Mutating an antibody Fv against an acylphosphatase

The target was an acylphosphatase from Candidatus Gottesmanbacteria: MKRVRAHVFISGDVTGVGYRAWTVREATRLELKGWVRNADRNLVELVCEGAEDIVNKYIDICKNGPETSLVADIEVKWEKTGDDLAGFEIRY

The starting Fv, numbered sequentially along each chain: VH: QVQLVESGGGLVQPGGSLRLSCAASGLTRRPYRTNWVRQAPGKGLEWVSVIDGIGETYYADSVKGRFTISRHNSKNTLYLEMNSLRPEDTAVYYCAREPDPYIMGLDVWGQGTTVTVSS VL: DIQLTQSPSSLSASVGDRVTITCQASQDVSIMLNWYQQKPGKAPKLLIYDRSILHTGVPSRFSASGSGTDFTFTISSLQPEDIATYYCQHYRFYPGIKYTFGGGTKVEIK

Predicted complex (target, then binder):
Amino acid sequence: MKRVRAHVFISGDVTGVGYRAWTVREATRLELKGWVRNADRNLVELVCEGAEDIVNKYIDICKNGPETSLVADIEVKWEKTGDDLAGFEIRY
Amino acid sequence: QVQLVESGGGLVQPGGSLRLSCAASGLTRRPYRTNWVRQAPGKGLEWVSVIDGIGETYYADSVKGRFTISRHNSKNTLYLEMNSLRPEDTAVYYCAREPDPYIMGLDVWGQGTTVTVSS
Amino acid sequence: DIQLTQSPSSLSASVGDRVTITCQASQDVSIMLNWYQQKPGKAPKLLIYDRSILHTGVPSRFSASGSGTDFTFTISSLQPEDIATYYCQHYRFYPGIKYTFGGGTKVEIK
């Protein structure tokens, strides 16, 4: 399976609602590598890397989010894969 | 408990149009990914269309350009607008949803509504 | 598009028998394969999702495994209430969302 890296920007009611912790749990279940952070009010930024089908599944999961959140939009930028990721974690 | 009820099925001539509705009841506050799946008499299941959590829509090739899925979030209602109907569109139409973001499967199904396309 | 081929198309087995159904995908579908049960006149019921995860409330006699293109669904000890048609189903998000069901396998007691 082709490996890809997605750089994802998620806007909506997604900060202060458990969204980042939820994204880490889902990425870990899917064995993806990357990171997530609050980039601004109502904006979460993440990077995920793995098999193309799994990364696309993960992006679709992020559209739903936890019940406490409301996702308004997702922007995806595809990037070159690298060796710089070693798990999936929250960055501050 | 989430329940899905389809309506709007009936008998229609080839080339005609029909609008199906799927009403959701229960404790749901925001849109989830919701699908139409059909089953022709004596045949297997066939996926038709999906609308995702942010309103993007996707269609099976067999219905693309003829069918339109939409959702009214405040009424928890899913629609399927069917145009240029053909005899091969004859089926029971189910709405089905993925109410749990951790489950990538069609967990909740309605009982279906029957569409018959014939002269 | 990805094609799913189920085998056999029908089978008949005795109560207590081990039943095995296969689903072969025309392309690698990773973990993105589900199994459904449909009883006559009823809507389908999700049994197993993401290759091998048993949905809540589904009896432990149901299981599934597989890799890549070859998937198996097993009923370890067939019960009378298991008379149904079983479908495998894949879902794929790239390129675009696509869902496909297998042709089904009818299971009967005899």
């Amino acid at each position: 399976m082709k490996r890809v890296r997605a750089h994802v920007f998620i806007s909506g009611d997604v900060t202060g609602v458990g969204y980042r912790a939820w994204t880490v749990r889902e990425a870990t279940r899917l064995e993806l590598k990357g990171w997530v952070r609050n980039a601004d009010r109502n904006l979460v930024e993440l990077v995920c890397e793995g098999a193309e089908d799994i990364v696309n599944k993960y992006i679709d999961i992020c559209k739903n989010g936890p019940e406490t959140s409301l996702v308004a939009d997702i922007e995806v930028k595809w990037e070159k894969t690298g060796d710089d990721l070693a798990g999936f974690e929250i960055r501050y | 408990q989430v329940q899905l009820v389809e309506s709007g099925g009936g008998l229609v001539q080839p080339g005609g149009s029909l609008r199906l509705s799927c009403a959701a009841s229960g404790l749901t506050r925001r849109p989830y990914r919701t699908n139409w799946v059909r089953q022709a008499p004596g045949k297997g299941l066939e996926w038709v269309s999906v609308i995702d959590g942010i309103g993007e829509t996707y269609y099976a090739d067999s219905v693309k350009g003829r069918f339109t899925i939409s959702r009214h979030n405040s009424k928890n209602t899913l629609y399927l607008e069917m145009n240029s109907l053909r005899p091969e569109d004859t089926a029971v139409y189910y709405c089905a949803r993925e109410p749990d973001p951790y489950i990538m499967g069609l967990d909740v199904w309605g009982q279906g509504t029957t569409v018959t396309v014939s002269s | 598009d990805i094609q799913l081929t189920q085998s056999p198309s029908s089978l008949s087995a005795s109560v207590g028998d081990r039943v095995t159904i296969t689903c072969q995908a025309s392309q690698d579908v990773s973990i993105m394969l589900n199994w459904y049960q449909q009883k006559p006149g009823k809507a389908p019921k999700l049994l197993i999702y993401d290759r091998s995860i048993l949905h809540t409330g589904v009896p432990s006699r149901f299981s599934a495994s597989g890799s890549g293109t070859d998937f198996t669904f097993t009923i370890s000890s067939l019960q009378p209430e298991d008379i149904a048609t079983y479908y495998c189903q894949h879902y794929r998000f790239y390129p675009g969302i696509k869902y496909t069901f297998g042709g089904g396998t009818k299971v009967e007691i005899k």

Every structure and binding outcome described here was computed, not measured.

Step 1 made light Met32Leu in CDR-L1, where the methionine lay against target Asp53 and Lys57. The mutation was expected to reduce affinity, and the starting design remained the running best. No reliable binding pose emerged. In this background, the branched leucine may have fitted less easily than the flexible methionine.

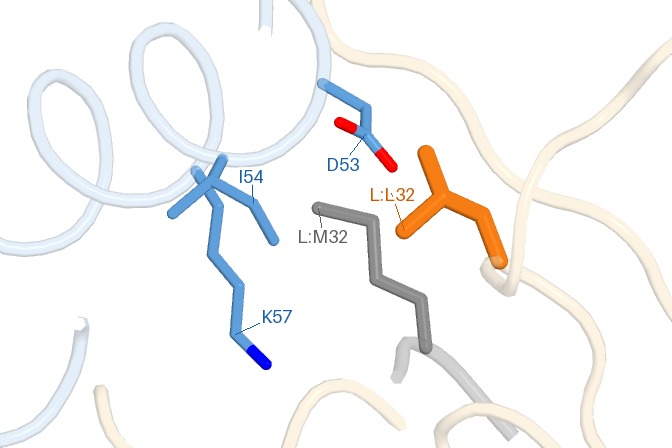
Light Met32Leu near target Asp53, Ile54 and Lys57, with the old side chain gray, the new one orange and target residues blue. Only one of the repeated predictions is pictured each time, with dashes for its possible hydrogen bonds; the description keeps to bonds found in a majority of the models.

Step 2 combined heavy Met104Gln, light Ser30Tyr and light Asp50Val. Met104 had rested on target Lys57 and Ile61, Asp50 had formed a salt bridge with that lysine, and Ser30 had no lasting contact. The variant was far inferior by the score and was dropped. Its placement was uncertain, plausibly because two partners of Lys57 changed at once.

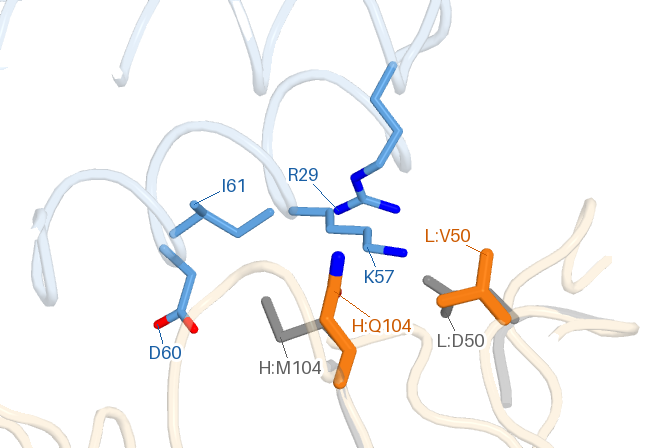
Heavy Met104Gln and light Asp50Val, overlaid on the earlier pose, with target Arg29, Lys57, Asp60 and Ile61.

Step 3 tried light Tyr91Glu, replacing a CDR-L3 ring that only grazed target Lys57. The modelled interface deteriorated sharply, and tyrosine stayed. Glutamate could in principle pair with the lysine, but no dependable pose appeared. The ring may support the surrounding loops, which its faint target contact would not reveal.

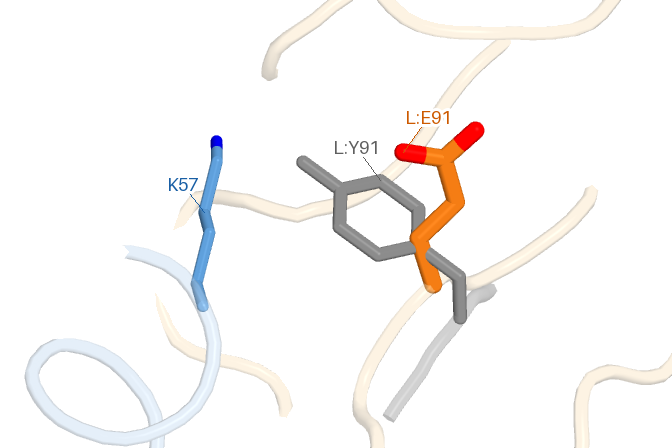
Light Tyr91Glu, overlaid on the earlier pose, with target Lys57.

Step 4 paired heavy Pro101Ser with light Phe93His. The proline had brushed target Ile61 and Asn64, while the phenylalanine had covered target Asn56, Lys57 and Asp60. The pair was expected to enhance affinity and became the running best. Ser101 just reached Ile61, and His93 had no steady partner. Heavy Arg33 exchanged its salt bridge with Asp60 for a hydrogen bond to that residue's backbone, and light Ile97 settled against Asp60. The binder seemed to have reseated, though neither mutation could be credited alone.

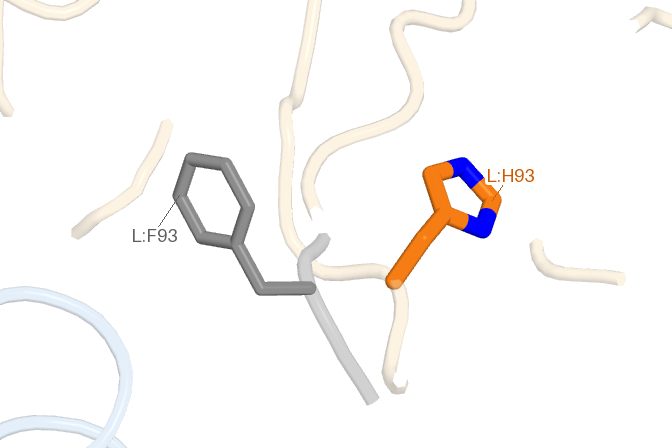
Light Phe93His, with the old binder overlaid on the new pose and no target residue near enough to draw.

Step 5 made light Arg92Lys, where the arginine both leaned on target Asp53 and formed a salt bridge with it. The modelled interaction got stronger, and the lysine was carried forward. It kept the positive charge and both interactions, so the contacts did not explain the gain.

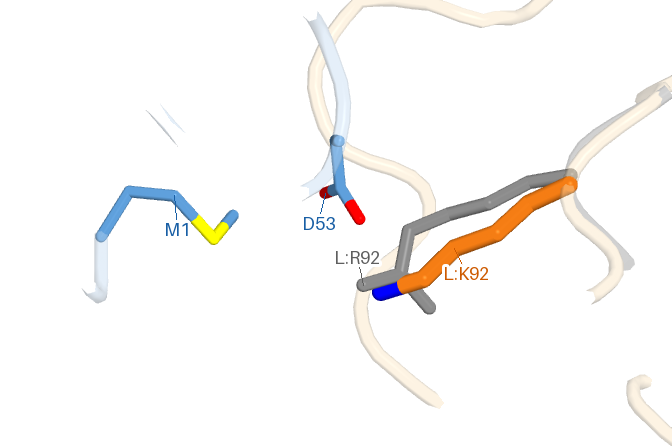
Light Arg92Lys with target Met1 and Asp53.

Step 6 tested light Ser30Tyr alone, the serine now lying against target Asp53. Predicted affinity was essentially unchanged, and the running best stood. The tyrosine reached target Met1 and Ile54 instead, while heavy Arg30 gained a salt bridge to target Glu67 and heavy Tyr102 met target Ile61. The added contacts brought no net benefit, but this tolerance suggested that the other mutations had caused the loss in step 2.

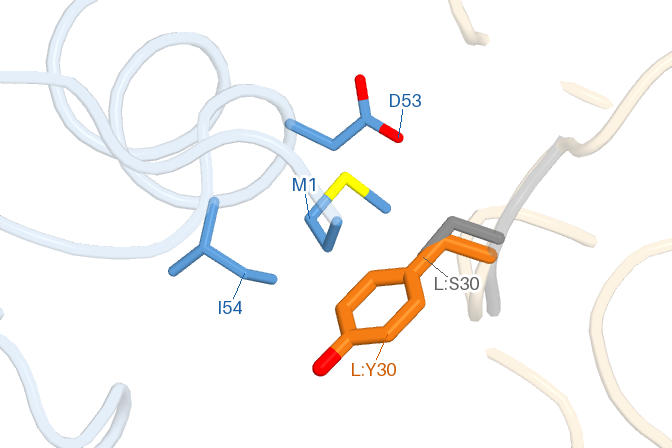
Light Ser30Tyr with target Met1, Asp53 and Ile54.

Step 7 introduced heavy Ile54Leu, heavy Ser101Asp and light Gly96Asp. Ile54, in CDR-H2, had sat against target Lys63, Val71 and Ala72. Ser101 had skimmed target Glu26, Ile61 and Asn64, and Gly96 had skimmed target Asp60. This was expected to be a much weaker binder and was set aside. It could not be placed reliably, perhaps because both new aspartates would face acidic target residues.

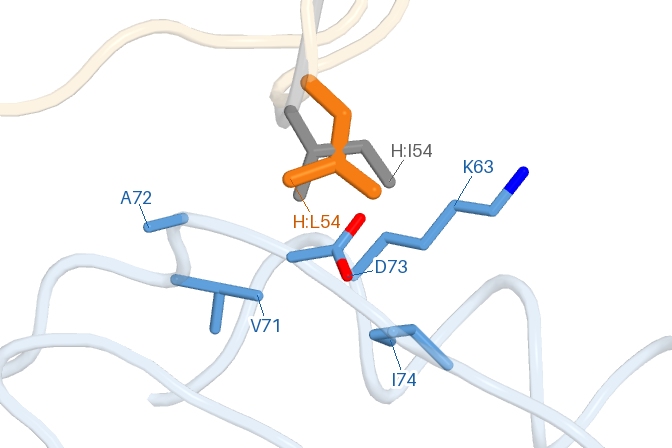
Heavy Ile54Leu with target Lys63, Val71, Ala72, Asp73 and Ile74.

Step 8 made heavy Arg33Asp in CDR-H1, where the arginine hydrogen-bonded to the backbone of target Asp60. The modelled interaction got much weaker, so arginine was kept. No convincing pose remained. Aspartate is shorter, cannot donate that bond, and would probably be repelled by Asp60.

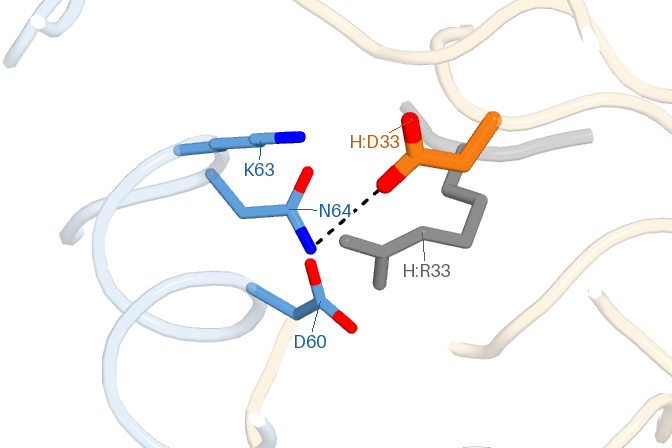
Heavy Arg33Asp with target Asp60, Lys63 and Asn64.

Step 9 combined heavy Pro99Gln with light Met32Leu. Pro99, in CDR-H3, had no consistent target contact, and Met32 rested on target Asp53. The modelled interface improved, making this the running best. Leu32 stayed on Asp53 and Gln99 found no partner, but CDR-H1 rearranged. Heavy Thr28 replaced heavy Tyr32 in hydrogen-bonding to target Glu67, Tyr32 replaced heavy Arg30 against target Asn64, and heavy Arg33 added a backbone hydrogen bond to Asn64. Heavy Asp100 also no longer lay near the like-charged Glu67. Given step 1, either removing the proline helped indirectly or the leucine suited the altered background.

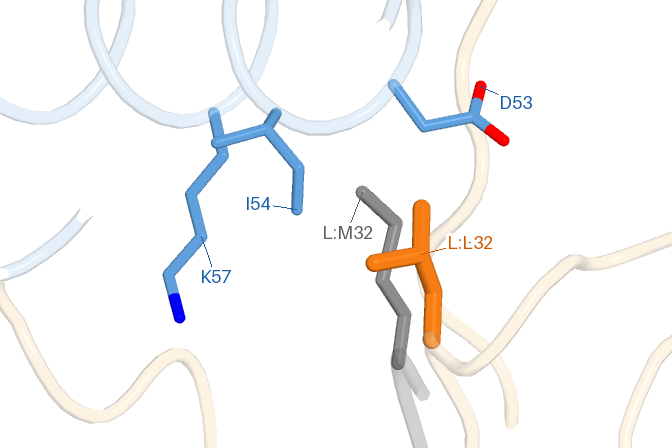
Light Met32Leu with target Asp53, Ile54 and Lys57.

Step 10 made heavy Arg33Tyr, Tyr102Glu and Met104Arg. Arg33 had hydrogen-bonded to target Asp60 and Asn64, and Met104 had lain on target Lys57 and Asp60. Tyr102 had touched target Arg29 and Leu30, with a backbone hydrogen bond to Lys57. The set was expected to reduce affinity greatly and was discarded. With no trustworthy pose, the cause stayed open, though an arginine beside Lys57 might have been repelled.

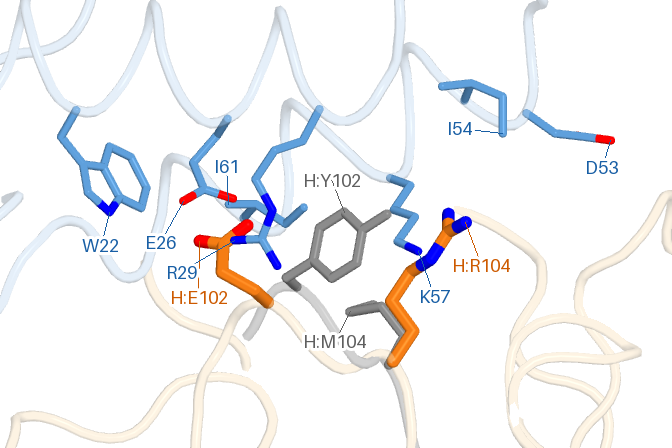
Heavy Tyr102Glu and Met104Arg, overlaid on the earlier pose, with target Trp22, Glu26, Arg29, Asp53, Ile54, Lys57 and Ile61.

Step 11 brought together heavy Ile54Leu, Glu56Arg and Met104Asp. Ile54 had covered target Lys63 and strand residues Val71 to Asp73, Glu56 had formed a salt bridge with Lys63, and Met104 had contacted target Lys57 and Asp60. By the score the variant was far inferior, and nothing was kept. Its pose was unresolved. Arg56 would face a positive lysine and Asp104 a negative aspartate, so repulsion was a plausible cause.

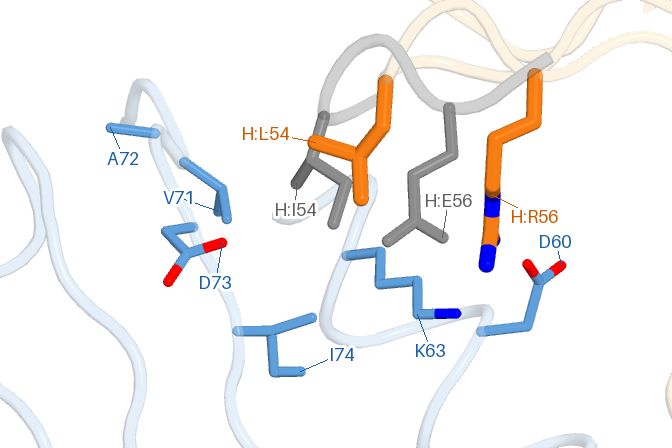
Heavy Ile54Leu and Glu56Arg with target Asp60, Lys63, Val71, Ala72, Asp73 and Ile74.

Step 12 tried heavy Tyr32His, Gly53Leu and Tyr102Leu. Tyr32 had rested on target Asn64, Gly53 had grazed target Lys63, Asn64 and Val71, and Tyr102 had contacted target Arg29, Leu30 and Lys57. The modelled interaction got weaker, leaving the running best in place. His32 lost touch with the target, Leu53 met Asn64, and Leu102 met target Trp22. Heavy Arg30 shifted from target Glu67 to Ser69 and Leu70, while the hydrogen bonds from heavy Thr28 to Glu67 and heavy Arg33 to target Asp60 disappeared. The new packing apparently did not offset the losses.

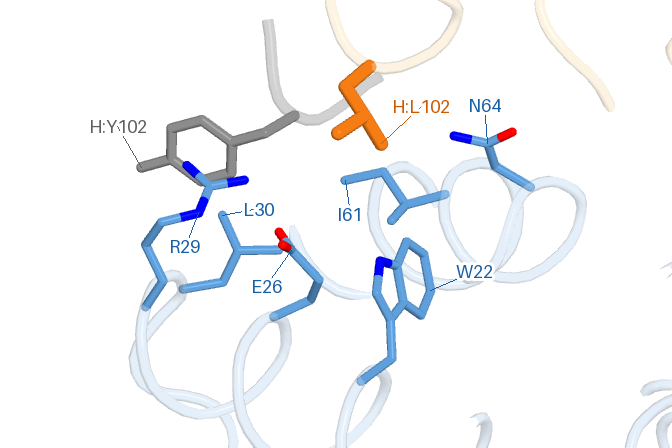
Heavy Tyr102Leu with target Trp22, Glu26, Arg29, Leu30, Ile61 and Asn64.

Step 13 made light Ile31Phe, at a CDR-L1 position without a stable target contact. The variant was expected to be a weaker binder and was not retained. The ring reached target Ile54, but heavy Arg33 lost its backbone hydrogen bond to target Asn64. The extra bulk may have nudged the whole Fv.

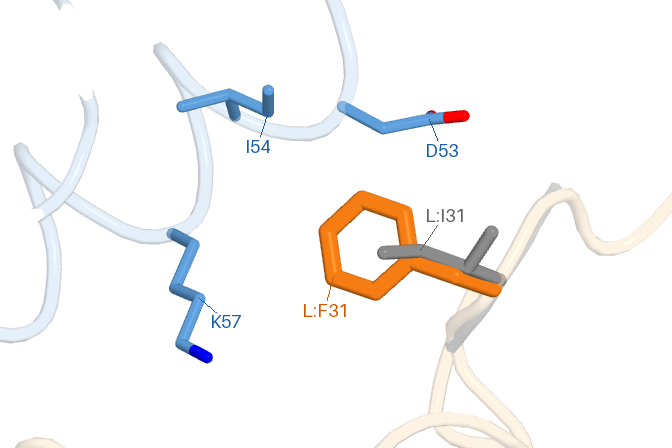
Light Ile31Phe with target Asp53, Ile54 and Lys57.

Step 14 combined heavy Gly53Asn, heavy Tyr102Ser and light Ile97Leu. Gly53 and Tyr102 had the contacts described in step 12, and Ile97 lay against target Asp60. These mutations were expected to enhance affinity and gave a new running best. Asn53 touched target Asn64 and hydrogen-bonded to the backbone of target Lys63, Ser102 made a backbone hydrogen bond to target Arg29, and Leu97 only brushed Asp60. Heavy Ser101 gained a bond to the backbone of target Gly65. As in step 12, heavy Arg30 moved to target Ser69 and Leu70, and heavy Thr28 released target Glu67. Small polar side chains seemed to suit the exposed backbone here, though no mutation was isolated.

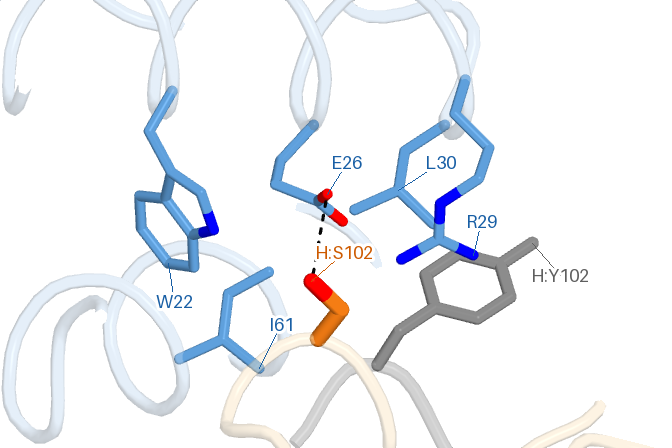
Heavy Tyr102Ser with target Trp22, Glu26, Arg29, Leu30 and Ile61.

Step 15 made heavy Arg33Tyr, Ser101Glu and Ser102Asp. Arg33 had contacted target Asn64, Ser101 had hydrogen-bonded to target Asn64 and Gly65, and the backbone of Ser102 had bonded to target Arg29. The modelled interface deteriorated severely, and the running best held. No firm pose was found. Two added negative charges near target Glu26 and Glu67 may have contributed.

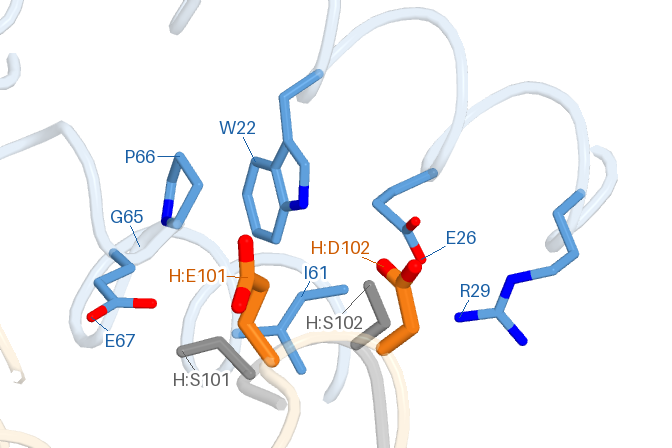
Heavy Ser101Glu and Ser102Asp, overlaid on the earlier pose, with target Trp22, Glu26, Arg29, Ile61, Gly65, Pro66 and Glu67.

Step 16 tested light Ile31Thr, the isoleucine now resting on target Ile54. The two designs were about level by the score, so isoleucine stayed. The smaller threonine barely reached Ile54. Heavy Asn53 gained packing against target Lys63, and heavy Met104 lost it against target Lys57. As with phenylalanine, contact with Ile54 appeared to be worth little.

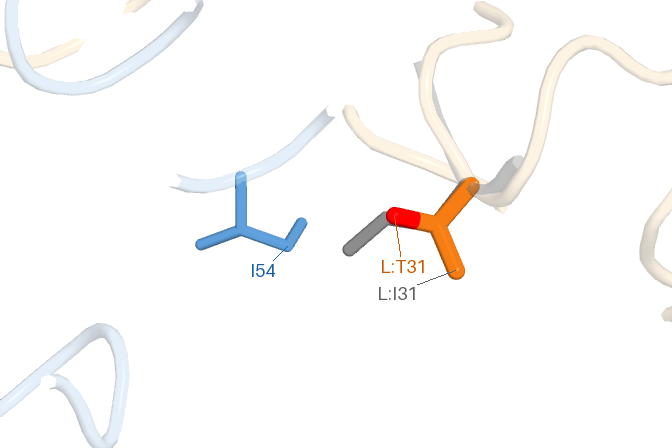
Light Ile31Thr with target Ile54.

Step 17 combined heavy Arg33Tyr, Glu98Ala and Ser102Asp. Arg33 had packed against target Asn64 and bonded to it through its own backbone, Glu98 had grazed Asn64, and Ser102 had bonded to target Arg29. A much weaker binder was expected, and the variant was dropped. Tyr33 hydrogen-bonded to target Asp60 and lay on target Lys63 and Asn64, while Ala98 made no lasting contact. Asp102 kept the Arg29 bond but pressed against the like-charged target Glu26, and heavy Ser101 lost its hydrogen bond to Asn64. Repulsion and lost hydrogen bonding probably outweighed the new packing.

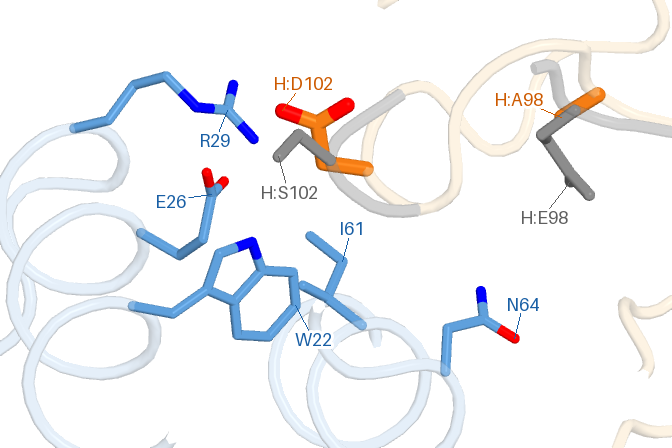
Heavy Ser102Asp and Glu98Ala with target Trp22, Glu26, Arg29, Ile61 and Asn64.

The best design overall came from step 14, with a confidently modelled interface and far better predicted binding than the start. It carried heavy Gly53Asn, Pro99Gln, Pro101Ser and Tyr102Ser, and light Met32Leu, Arg92Lys, Phe93His and Ile97Leu.

Its sequence was: VH: QVQLVESGGGLVQPGGSLRLSCAASGLTRRPYRTNWVRQAPGKGLEWVSVIDNIGETYYADSVKGRFTISRHNSKNTLYLEMNSLRPEDTAVYYCAREQDSSIMGLDVWGQGTTVTVSS VL: DIQLTQSPSSLSASVGDRVTITCQASQDVSILLNWYQQKPGKAPKLLIYDRSILHTGVPSRFSASGSGTDFTFTISSLQPEDIATYYCQHYKHYPGLKYTFGGGTKVEIK

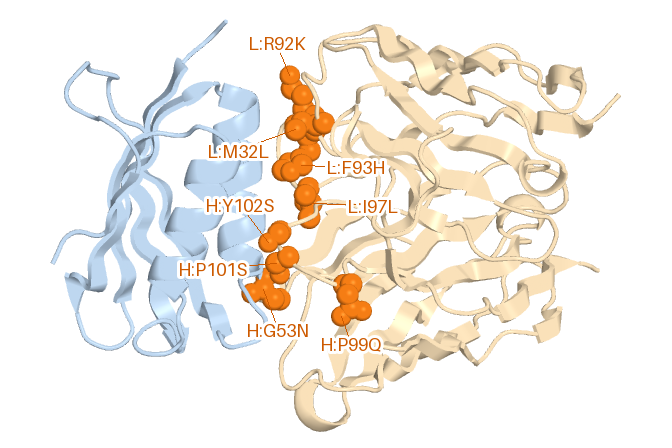
The whole final complex, with the target pale blue, the binder pale orange and side chains that differ from the start as orange spheres.

The predictions favored hydrogen-bonding partners around target Asn64 and the following loop, supplied by heavy Arg30, Tyr32, Arg33, Asn53 and Ser101. They also favored complementary charges along the helix: light Lys92 for target Asp53, light Asp50 for target Lys57, and heavy Asp52 and Glu56 for target Lys63. Light His93 ended up hydrogen-bonded to target Asp60. Nonpolar or aromatic packing came from heavy Ile54 on the target strand at Val71 to Asp73, heavy Met104 on target Lys57, Asp60 and Ile61, and light Tyr91 and Leu32 on Lys57.

The predictions disfavored acids at heavy 33 and light 91, and a bulky ring at light 31. Acids at heavy 101 or 102, tyrosine at heavy 33, and replacements for heavy Ile54 or Met104 also fared poorly, though only ever in combination. Overall, they favored matched charges and hydrogen bonds to the target's backbone over added bulk.